# Shaping a nanobody against a biotin carboxyl carrier protein

The target is the biotin carboxyl carrier protein subunit of a bacterial acetyl-CoA carboxylase, which carries biotin between the enzyme's active sites. The site on it is a patch of β-strands and loops, offering hydrophobic side chains, some charges and backbone groups available for hydrogen bonding.

Target sequence: MKNYTITVNGNVYDVTVEETGSTPSTASAPRRAAAPAAAAPKAAAPAGAGSIKVEAGAAGKVFKLEAKVGDAVKKGDTLLILEIMKMETPVVAPQDGTVASIDVAVGDSVESGALLATLN

Starting nanobody: QVQLQESGGGLVQAGGSLRLSCAASGNIYIINAEGWYRQAPGKERELVAGINSLGTIKYADSVKGRFTISRDNAKNTVYLQMNSLKPEDTAVYYCAVIVLNYGPTVRLYPYWGQGTQVTVSS

Computed backbone of the complex, before any changes:
Amino acid sequence: MKNYTITVNGNVYDVTVEETGSTPSTASAPRRAAAPAAAAPKAAAPAGAGSIKVEAGAAGKVFKLEAKVGDAVKKGDTLLILEIMKMETPVVAPQDGTVASIDVAVGDSVESGALLATLN
Amino acid sequence: QVQLQESGGGLVQAGGSLRLSCAASGNIYIINAEGWYRQAPGKERELVAGINSLGTIKYADSVKGRFTISRDNAKNTVYLQMNSLKPEDTAVYYCAVIVLNYGPTVRLYPYWGQGTQVTVSS
Repeated sequence: MKNYTITVNGNVYDVTVEETGSTPSTASAPRRAAAPAAAAPKAAAPAGAGSIKVEAGAAGKVFKLEAKVGDAVKKGDTLLILEIMKMETPVVAPQDGTVASIDVAVGDSVESGALLATLN
Repeated sequence: QVQLQESGGGLVQAGGSLRLSCAASGNIYIINAEGWYRQAPGKERELVAGINSLGTIKYADSVKGRFTISRDNAKNTVYLQMNSLKPEDTAVYYCAVIVLNYGPTVRLYPYWGQGTQVTVSS
């Protein structure tokens, strides 16, 4: 099962993915009734949420999230912590900016190439 | 891209000490974590000691109180001071770093040193 959702939510969760052609809305983090044009494109937007993409380059597990969407960060600030090769590995902001998305949750397993966060 | 140069291994008698060094060079933007691993014949590679960019340090239980990890940020060098060595510490010791590479997509990559033999005789 594929999920856009988004969870996101803060989800926002989902837009999900099983609903082809119609709006994918029975997923968790349902809508606030107010966004039919959900200009927010879908609750999960791994590509395009921010211009700077921070990815895993090795397999690991999400140990802790430190930053939230909307936070202003400086180069070197910790966004989240992965466990890679048994080491708690901070994933830090590569430059100053604003957190556009956090694309993982605590306890998730990630593989090389997984999107972790984006910044603007 | 990133090159690791290990040094300091060798043969030592039980109870002795060695200090391993690992100097990182190349296209390094940010070092997020680094550490030492070891692999004895017939065993899987295990973490011996790690230190991350927040200053968090982790040791394997078998080396606590005997080994100390430290780093010199100006030289991008991590050290492992190994005291009170035992024959069971005999292994190839590998330095590893996890770095954030610069580019249009920023990615965390692990890099490994070539390994240095530590042999502890009784």

All structures and binding outcomes here are computed predictions, and experiments might show something different. Residues are numbered sequentially along each chain, with no antibody numbering scheme, and CDR1, CDR2 and CDR3 are the binder's variable loops. Each candidate is made from the running best and compared with it.

## CDR1, CDR2 and their neighbors

The first candidate carries p.Gly35Tyr in CDR1, where the binder's glycine only grazes target Met87. It is predicted to bind much more weakly, and the starting design remains the running best. The tyrosine rests against Met87 and hydrogen-bonds to target Thr89, but binder Ala33 loses its hold on those residues, and binder Leu47 leaves target Lys86. The ring probably needs more room than this spot offers.

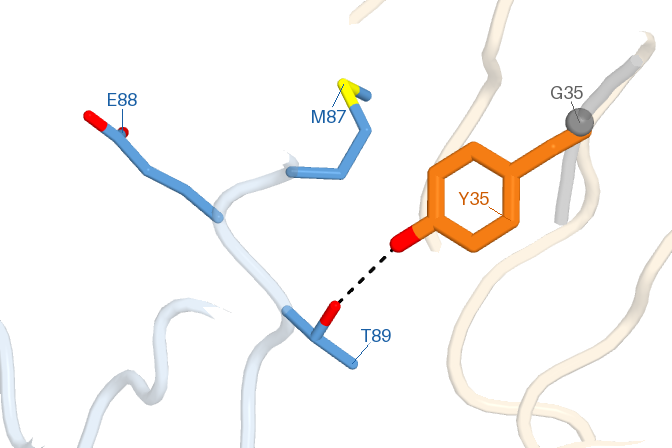
The p.Gly35Tyr change, with the old residue in gray, the new side chain in orange and target Met87, Glu88 and Thr89 in blue. The close-ups each come from a single predicted structure, whose polar contacts are dashed; the discussion ignores those that don't recur across predictions.

Next, p.Tyr29Gln/p.Ala33Asn alters two CDR1 residues. Binder Tyr29 lies against target Lys75 and Pro94 and hydrogen-bonds to the proline's backbone, while Ala33 touches target Met87 and Thr89. Predicted binding is weaker, so the pair is dropped. Asn33 keeps the alanine's contacts and adds a hydrogen bond to Thr89, but Gln29 has no stable partner, and binder Tyr102 takes over at Pro94. Losing the aromatic ring is a plausible cost, although the two changes cannot be separated.

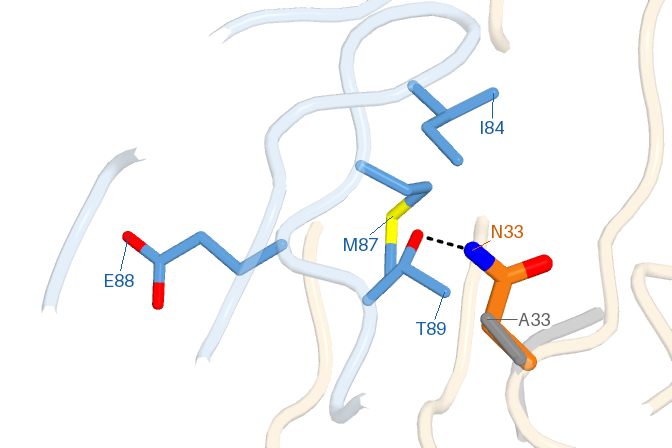
The p.Ala33Asn change beside target Ile84, Met87, Glu88 and Thr89.

In CDR2, p.Leu54Arg replaces a leucine that leans on target Pro90. Predicted binding is essentially unchanged, and the leucine stays. The arginine still reaches Pro90 and forms a salt bridge with target Glu66, while binder Arg107 loses contact with target Ala56 and Gly57. A salt bridge at the rim may earn little, because water already solvates the charges well.

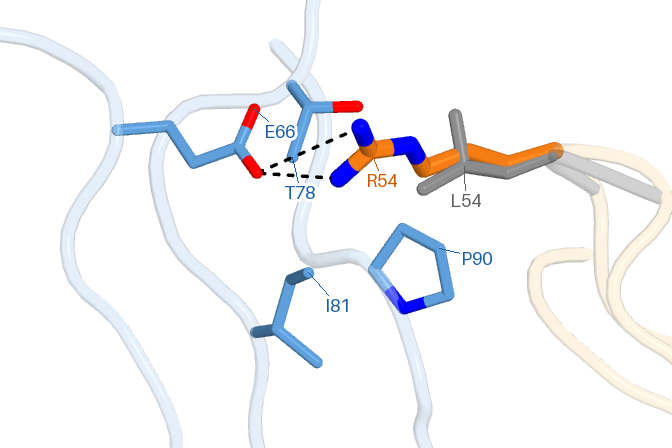
The p.Leu54Arg change with target Glu66, Thr78, Ile81 and Pro90.

The candidate p.Asn32Ile/p.Pro110His spans CDR1 and CDR3. Binder Asn32 hydrogen-bonds to the backbone of target Pro90, and binder Pro110 sits against target Ala58 and Met85. It is expected to be a weaker binder and is set aside. Ile32 trades the hydrogen bond for nonpolar contact with target Thr89 and Pro90, His110 keeps only Met85, and binder Tyr29 disengages. The missing bond or the loss of proline's rigidity could be responsible.

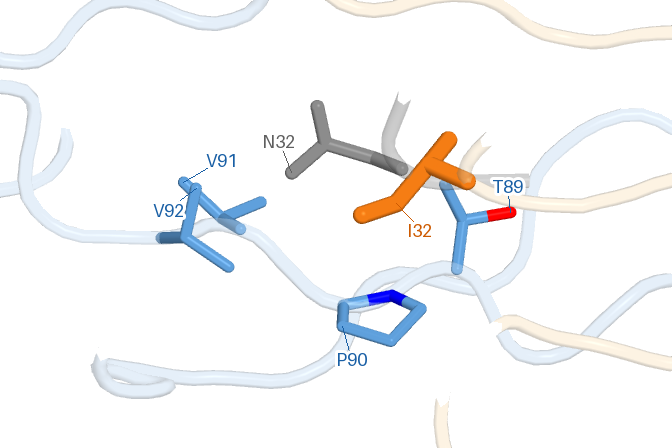
The p.Asn32Ile change alongside target Thr89, Pro90, Val91 and Val92.

## The hydrophobic surface from target Met87 to Pro94

Both parts of p.Leu100Phe/p.Pro104Glu fall in CDR3, where Leu100 touches target Pro94 and Pro104 has no lasting contact. This candidate is predicted to bind more tightly and becomes the running best. Phe100 settles against target Val54 and Val92, while Glu104 finds no partner. Binder Val106 loses its backbone bond to target Lys53, and binder Tyr109 leaves target Gly57. A broad ring covering the valines is an appealing explanation, but an effect of position 104 on the loop cannot be excluded.

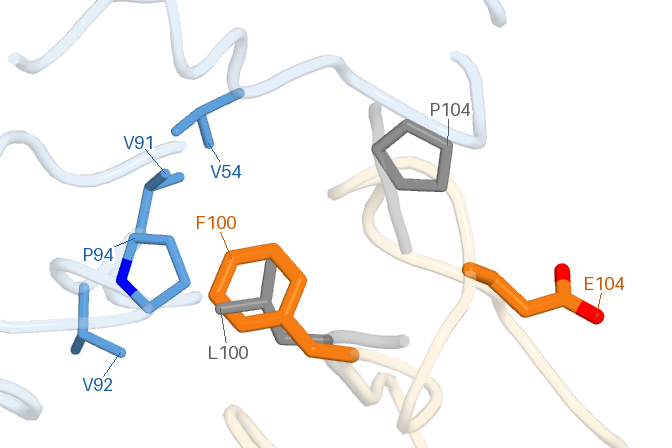
The p.Leu100Phe/p.Pro104Glu changes with target Val54, Val91, Val92 and Pro94.

With that pair in place, p.Gly50Lys adds a long, charged side chain where CDR2 only brushes target Met87. Predicted binding is weaker, and the glycine is retained. Lys50 forms a salt bridge with target Glu88, contacts Met87 and hydrogen-bonds to the backbone of target Lys86. However, binder Lys58 loses its own bond to that backbone, and binder Tyr37 and Leu47 come off Met87. The lysine seems to displace more than it contributes.

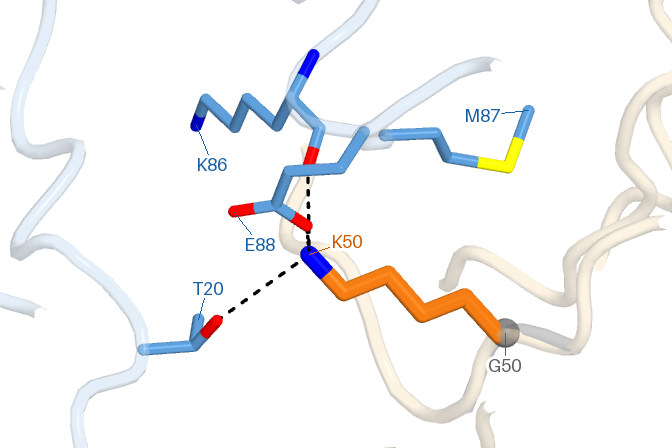
The p.Gly50Lys change near target Lys86, Met87 and Glu88, with the old binder overlaid on the new pose.

The change p.Tyr29Asp acts alone on the CDR1 tyrosine that engages target Lys75 and Pro94. The result is expected to be a much weaker binder and is discarded. Asp29 makes no stable contact, and binder Ile30 loses target Lys75 and Val92, although binder Tyr102 moves onto Lys75 and Pro94. As with glutamine, a polar side chain without a ring apparently cannot hold this end of CDR1 in place.

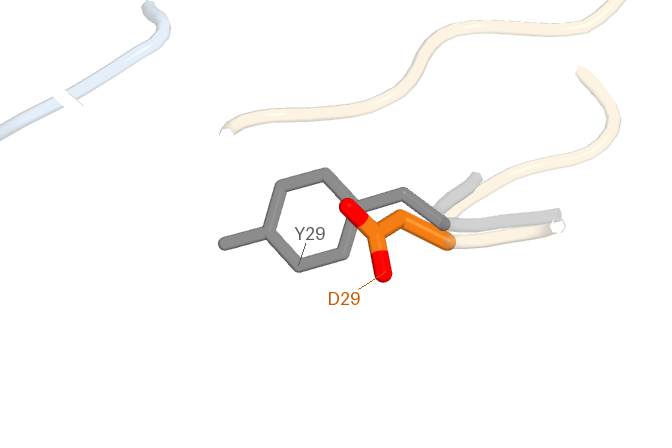
The p.Tyr29Asp change, with the old binder overlaid on the new pose and no target residue near enough to draw.

In p.Ile98Met, the affected CDR3 residue nestles among target Ile84, Met85, Met87 and Thr89. The candidate is predicted to bind more weakly, so isoleucine stays. Methionine reaches the same residues, while binder Tyr109 regains target Gly57 and binder Leu108 loses target Val91. These contacts do not clearly explain the result, though the stiffer, branched isoleucine may fit better.

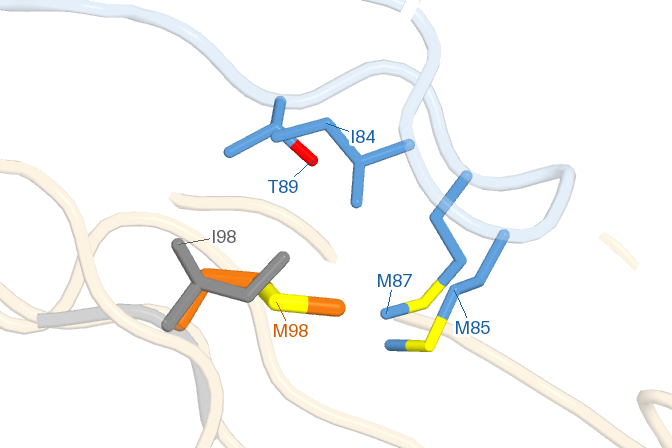
The p.Ile98Met change among target Ile84, Met85, Met87 and Thr89.

Back in CDR1, p.Ala33Trp replaces the methyl group facing target Met87 and Thr89. Predicted binding is far weaker, and the change is rejected. The tryptophan touches only Met87, which binder Tyr37 and Ile98 now lose, and binder Ile30 leaves target Val92. As at binder position 35, a large ring probably disrupts a snug fit.

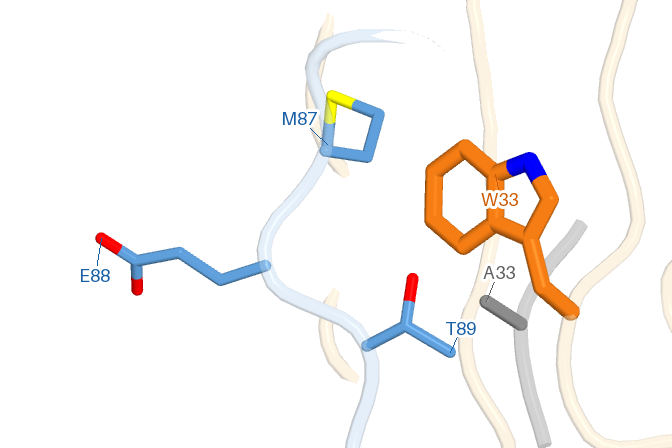
The p.Ala33Trp change facing target Met87, Glu88 and Thr89.

## The CDR3 strand and the surrounding loops

The candidate p.Phe100Gln/p.Leu108Ala alters two CDR3 residues. Phe100 covers target Val54 and Val92, while Leu108 touches target Val91 and pairs its backbone with target Glu55 and Gly57. Predicted binding is about the same, and the running best stands. Gln100 merely skims Val92, and Ala108 skims target Gly57 and Ala58. Binder Tyr29 also loses target Pro94, and binder Ile30 loses target Lys75. The contacts do not explain why these losses are tolerated, which cautions against treating Phe100 as essential.

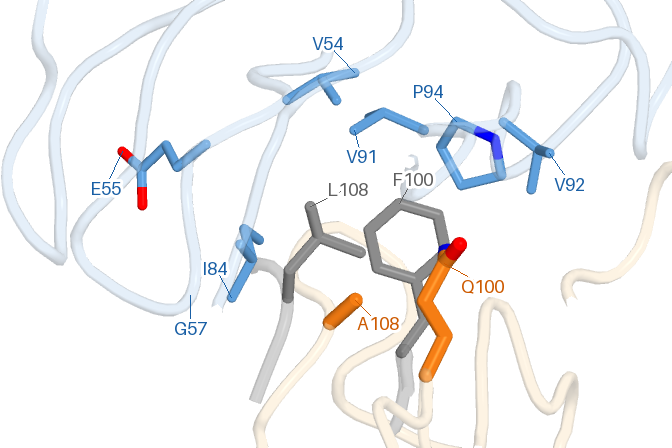
The p.Phe100Gln/p.Leu108Ala changes with target Val54, Glu55, Gly57, Val91 and Val92.

On its own, p.Leu108His replaces the same leucine beside target Glu55, Gly57 and Val91. This version is expected to be a weaker binder and is not kept. Histidine retains Val91 and the backbone bond to Gly57 but loses the bond to Glu55. Binder Tyr29 and Ile30 slip as in the previous candidate, so that alone cannot account for the outcome. Partly burying a polar ring may cost more than leaving the space unfilled.

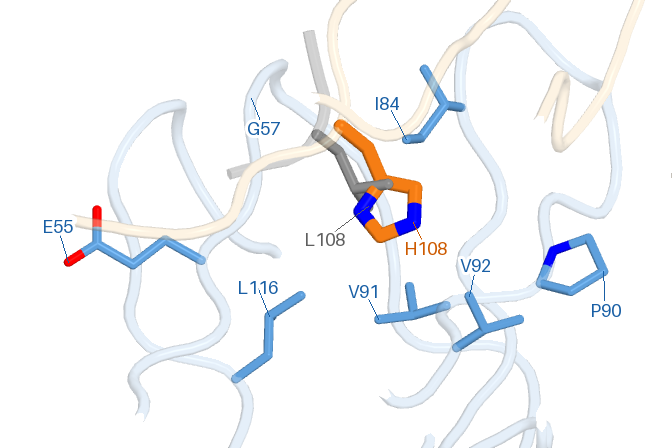
The p.Leu108His change near target Glu55, Gly57, Ile84 and Val91.

One position along CDR3, p.Tyr109Ser replaces a tyrosine with no persistent target contact in the running best. Predicted binding is stronger, and the serine is carried forward. It has no persistent contact either, and nothing shifts elsewhere, so the interface offers no explanation. An effect on the loop's preferred shape is one possibility.

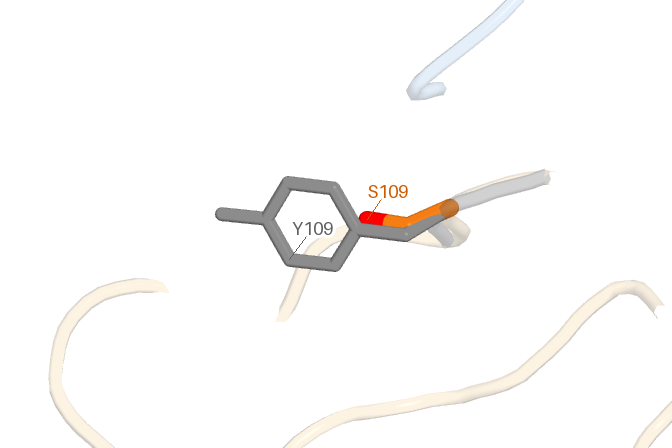
The p.Tyr109Ser change, with no target residue close enough to be shown.

The pair p.Ile30Trp/p.Gly50Val enlarges a CDR1 residue touching target Lys75 and Val92 and the CDR2 glycine grazing target Met87. It is predicted to bind more weakly, and neither change is kept. Trp30 adds target Gly76 to the isoleucine's contacts, and Val50 meets Met87. Binder Leu47 loses Met87, and binder Lys58 loses its bond to target Lys86. Those losses also accompany Lys50, which suggests crowding at position 50, though the tryptophan may contribute.

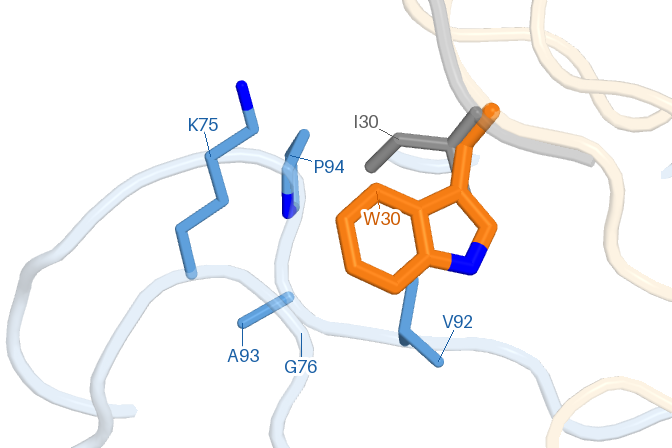
The p.Ile30Trp change with target Lys75, Gly76, Val92, Ala93 and Pro94.

In CDR3, p.Arg107Tyr/p.Leu108Asn replaces an arginine that touches target Gly57 and forms a salt bridge with target Glu55, along with the leucine resting on target Val91. Predicted binding is much weaker, leaving the running best unchanged. Tyr107 now makes the backbone bond to Glu55 and reaches target Val54, Val91 and Pro94. Asn108 pairs with the backbone of target Ala58 and meets target Ile84 and Thr89, while binder Tyr29 and Ile30 slip again. The strand appears to shift register, and the lost salt bridge or a buried amide may add to the cost.

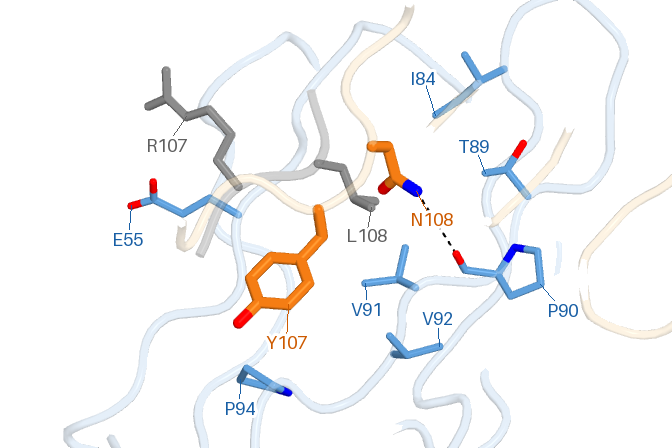
The p.Arg107Tyr/p.Leu108Asn changes with target Glu55, Ile84, Thr89, Val91 and Pro94.

The candidate p.Glu34Ser/p.Leu108Thr changes a CDR1 glutamate that scarcely reaches target Met87, plus the leucine engaging target Glu55, Gly57 and Val91. It is expected to be a far weaker binder and is dropped. Ser34 stays marginal. Thr108 hydrogen-bonds to Gly57 and keeps Val91 but loses Glu55, and the same CDR1 contacts disappear. Polarity at position 108 may again be unfavorable, although Glu34 could have a structural role within the binder.

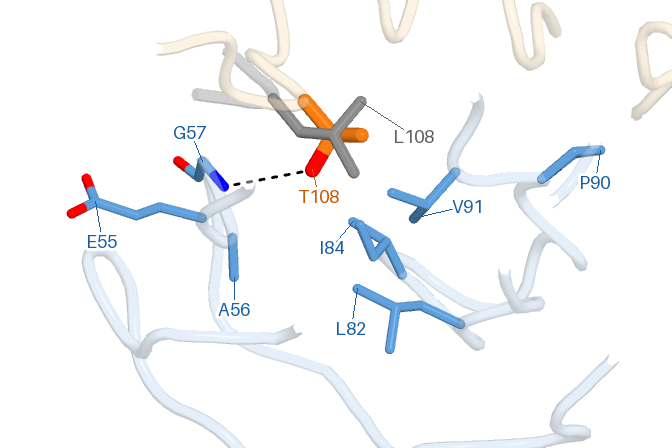
The p.Leu108Thr change near target Glu55, Ala56, Gly57, Ile84 and Val91.

With p.Val106Phe, the change falls on a CDR3 valine that touches target Pro94 and shares a backbone hydrogen bond with target Glu55. The candidate is predicted to bind more tightly and becomes the running best. Phe106 spreads across target Ile52, Pro94 and Gln95, and its backbone pairs with target Lys53 as well as Glu55. Binder Phe100 gains Pro94, and binder Pro110 gains target Met85. The ring likely covers surface that valine cannot reach while steadying the strand pairing.

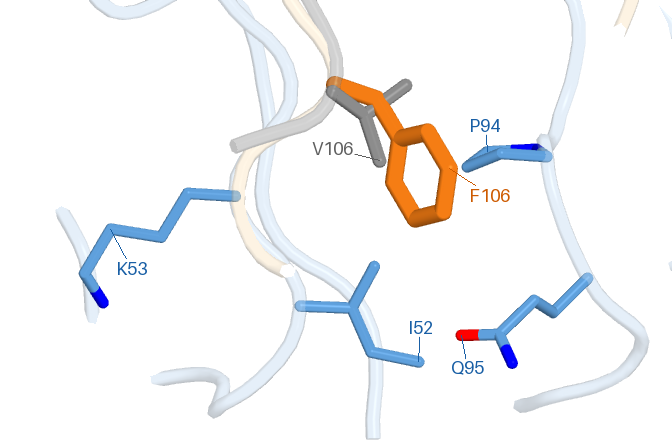
The p.Val106Phe change with target Ile52, Lys53, Pro94 and Gln95.

## The whole interface

The best design overall carries p.Leu100Phe/p.Pro104Glu/p.Val106Phe/p.Tyr109Ser. It is predicted to bind much more tightly than the starting nanobody, and its interface is modelled with confidence.

Final sequence: QVQLQESGGGLVQAGGSLRLSCAASGNIYIINAEGWYRQAPGKERELVAGINSLGTIKYADSVKGRFTISRDNAKNTVYLQMNSLKPEDTAVYYCAVIVFNYGETFRLSPYWGQGTQVTVSS

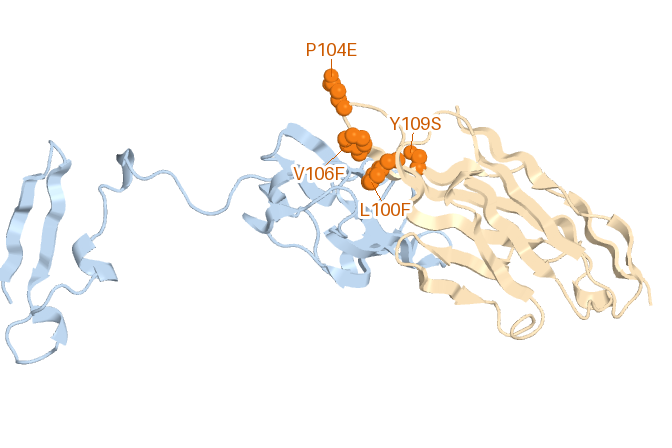
The final complex, with the target in pale blue, the binder in pale orange and side chains that differ from the start as orange spheres.

The predictions favor a CDR3 whose backbone pairs with target Lys53, Glu55 and Gly57, with aromatic side chains around target Pro94. Binder Tyr29 and Phe106 have the clearest support, and Phe100 is less certain. They also favor branched, hydrophobic Ile98 against the target's methionines and, for unclear reasons, serine over tyrosine at binder position 109. The hydrogen bond from binder Asn32 and the salt bridge from Arg107 seem worth keeping, though neither is tested alone.

Near target Met87, the predictions favor small residues at binder positions 33, 35 and 50. They disfavor bulk there, polar replacements for binder Leu108, and loss of the ring at position 29. Against this target, a new hydrogen bond or salt bridge is not expected to help if making it displaces neighbors that already fit.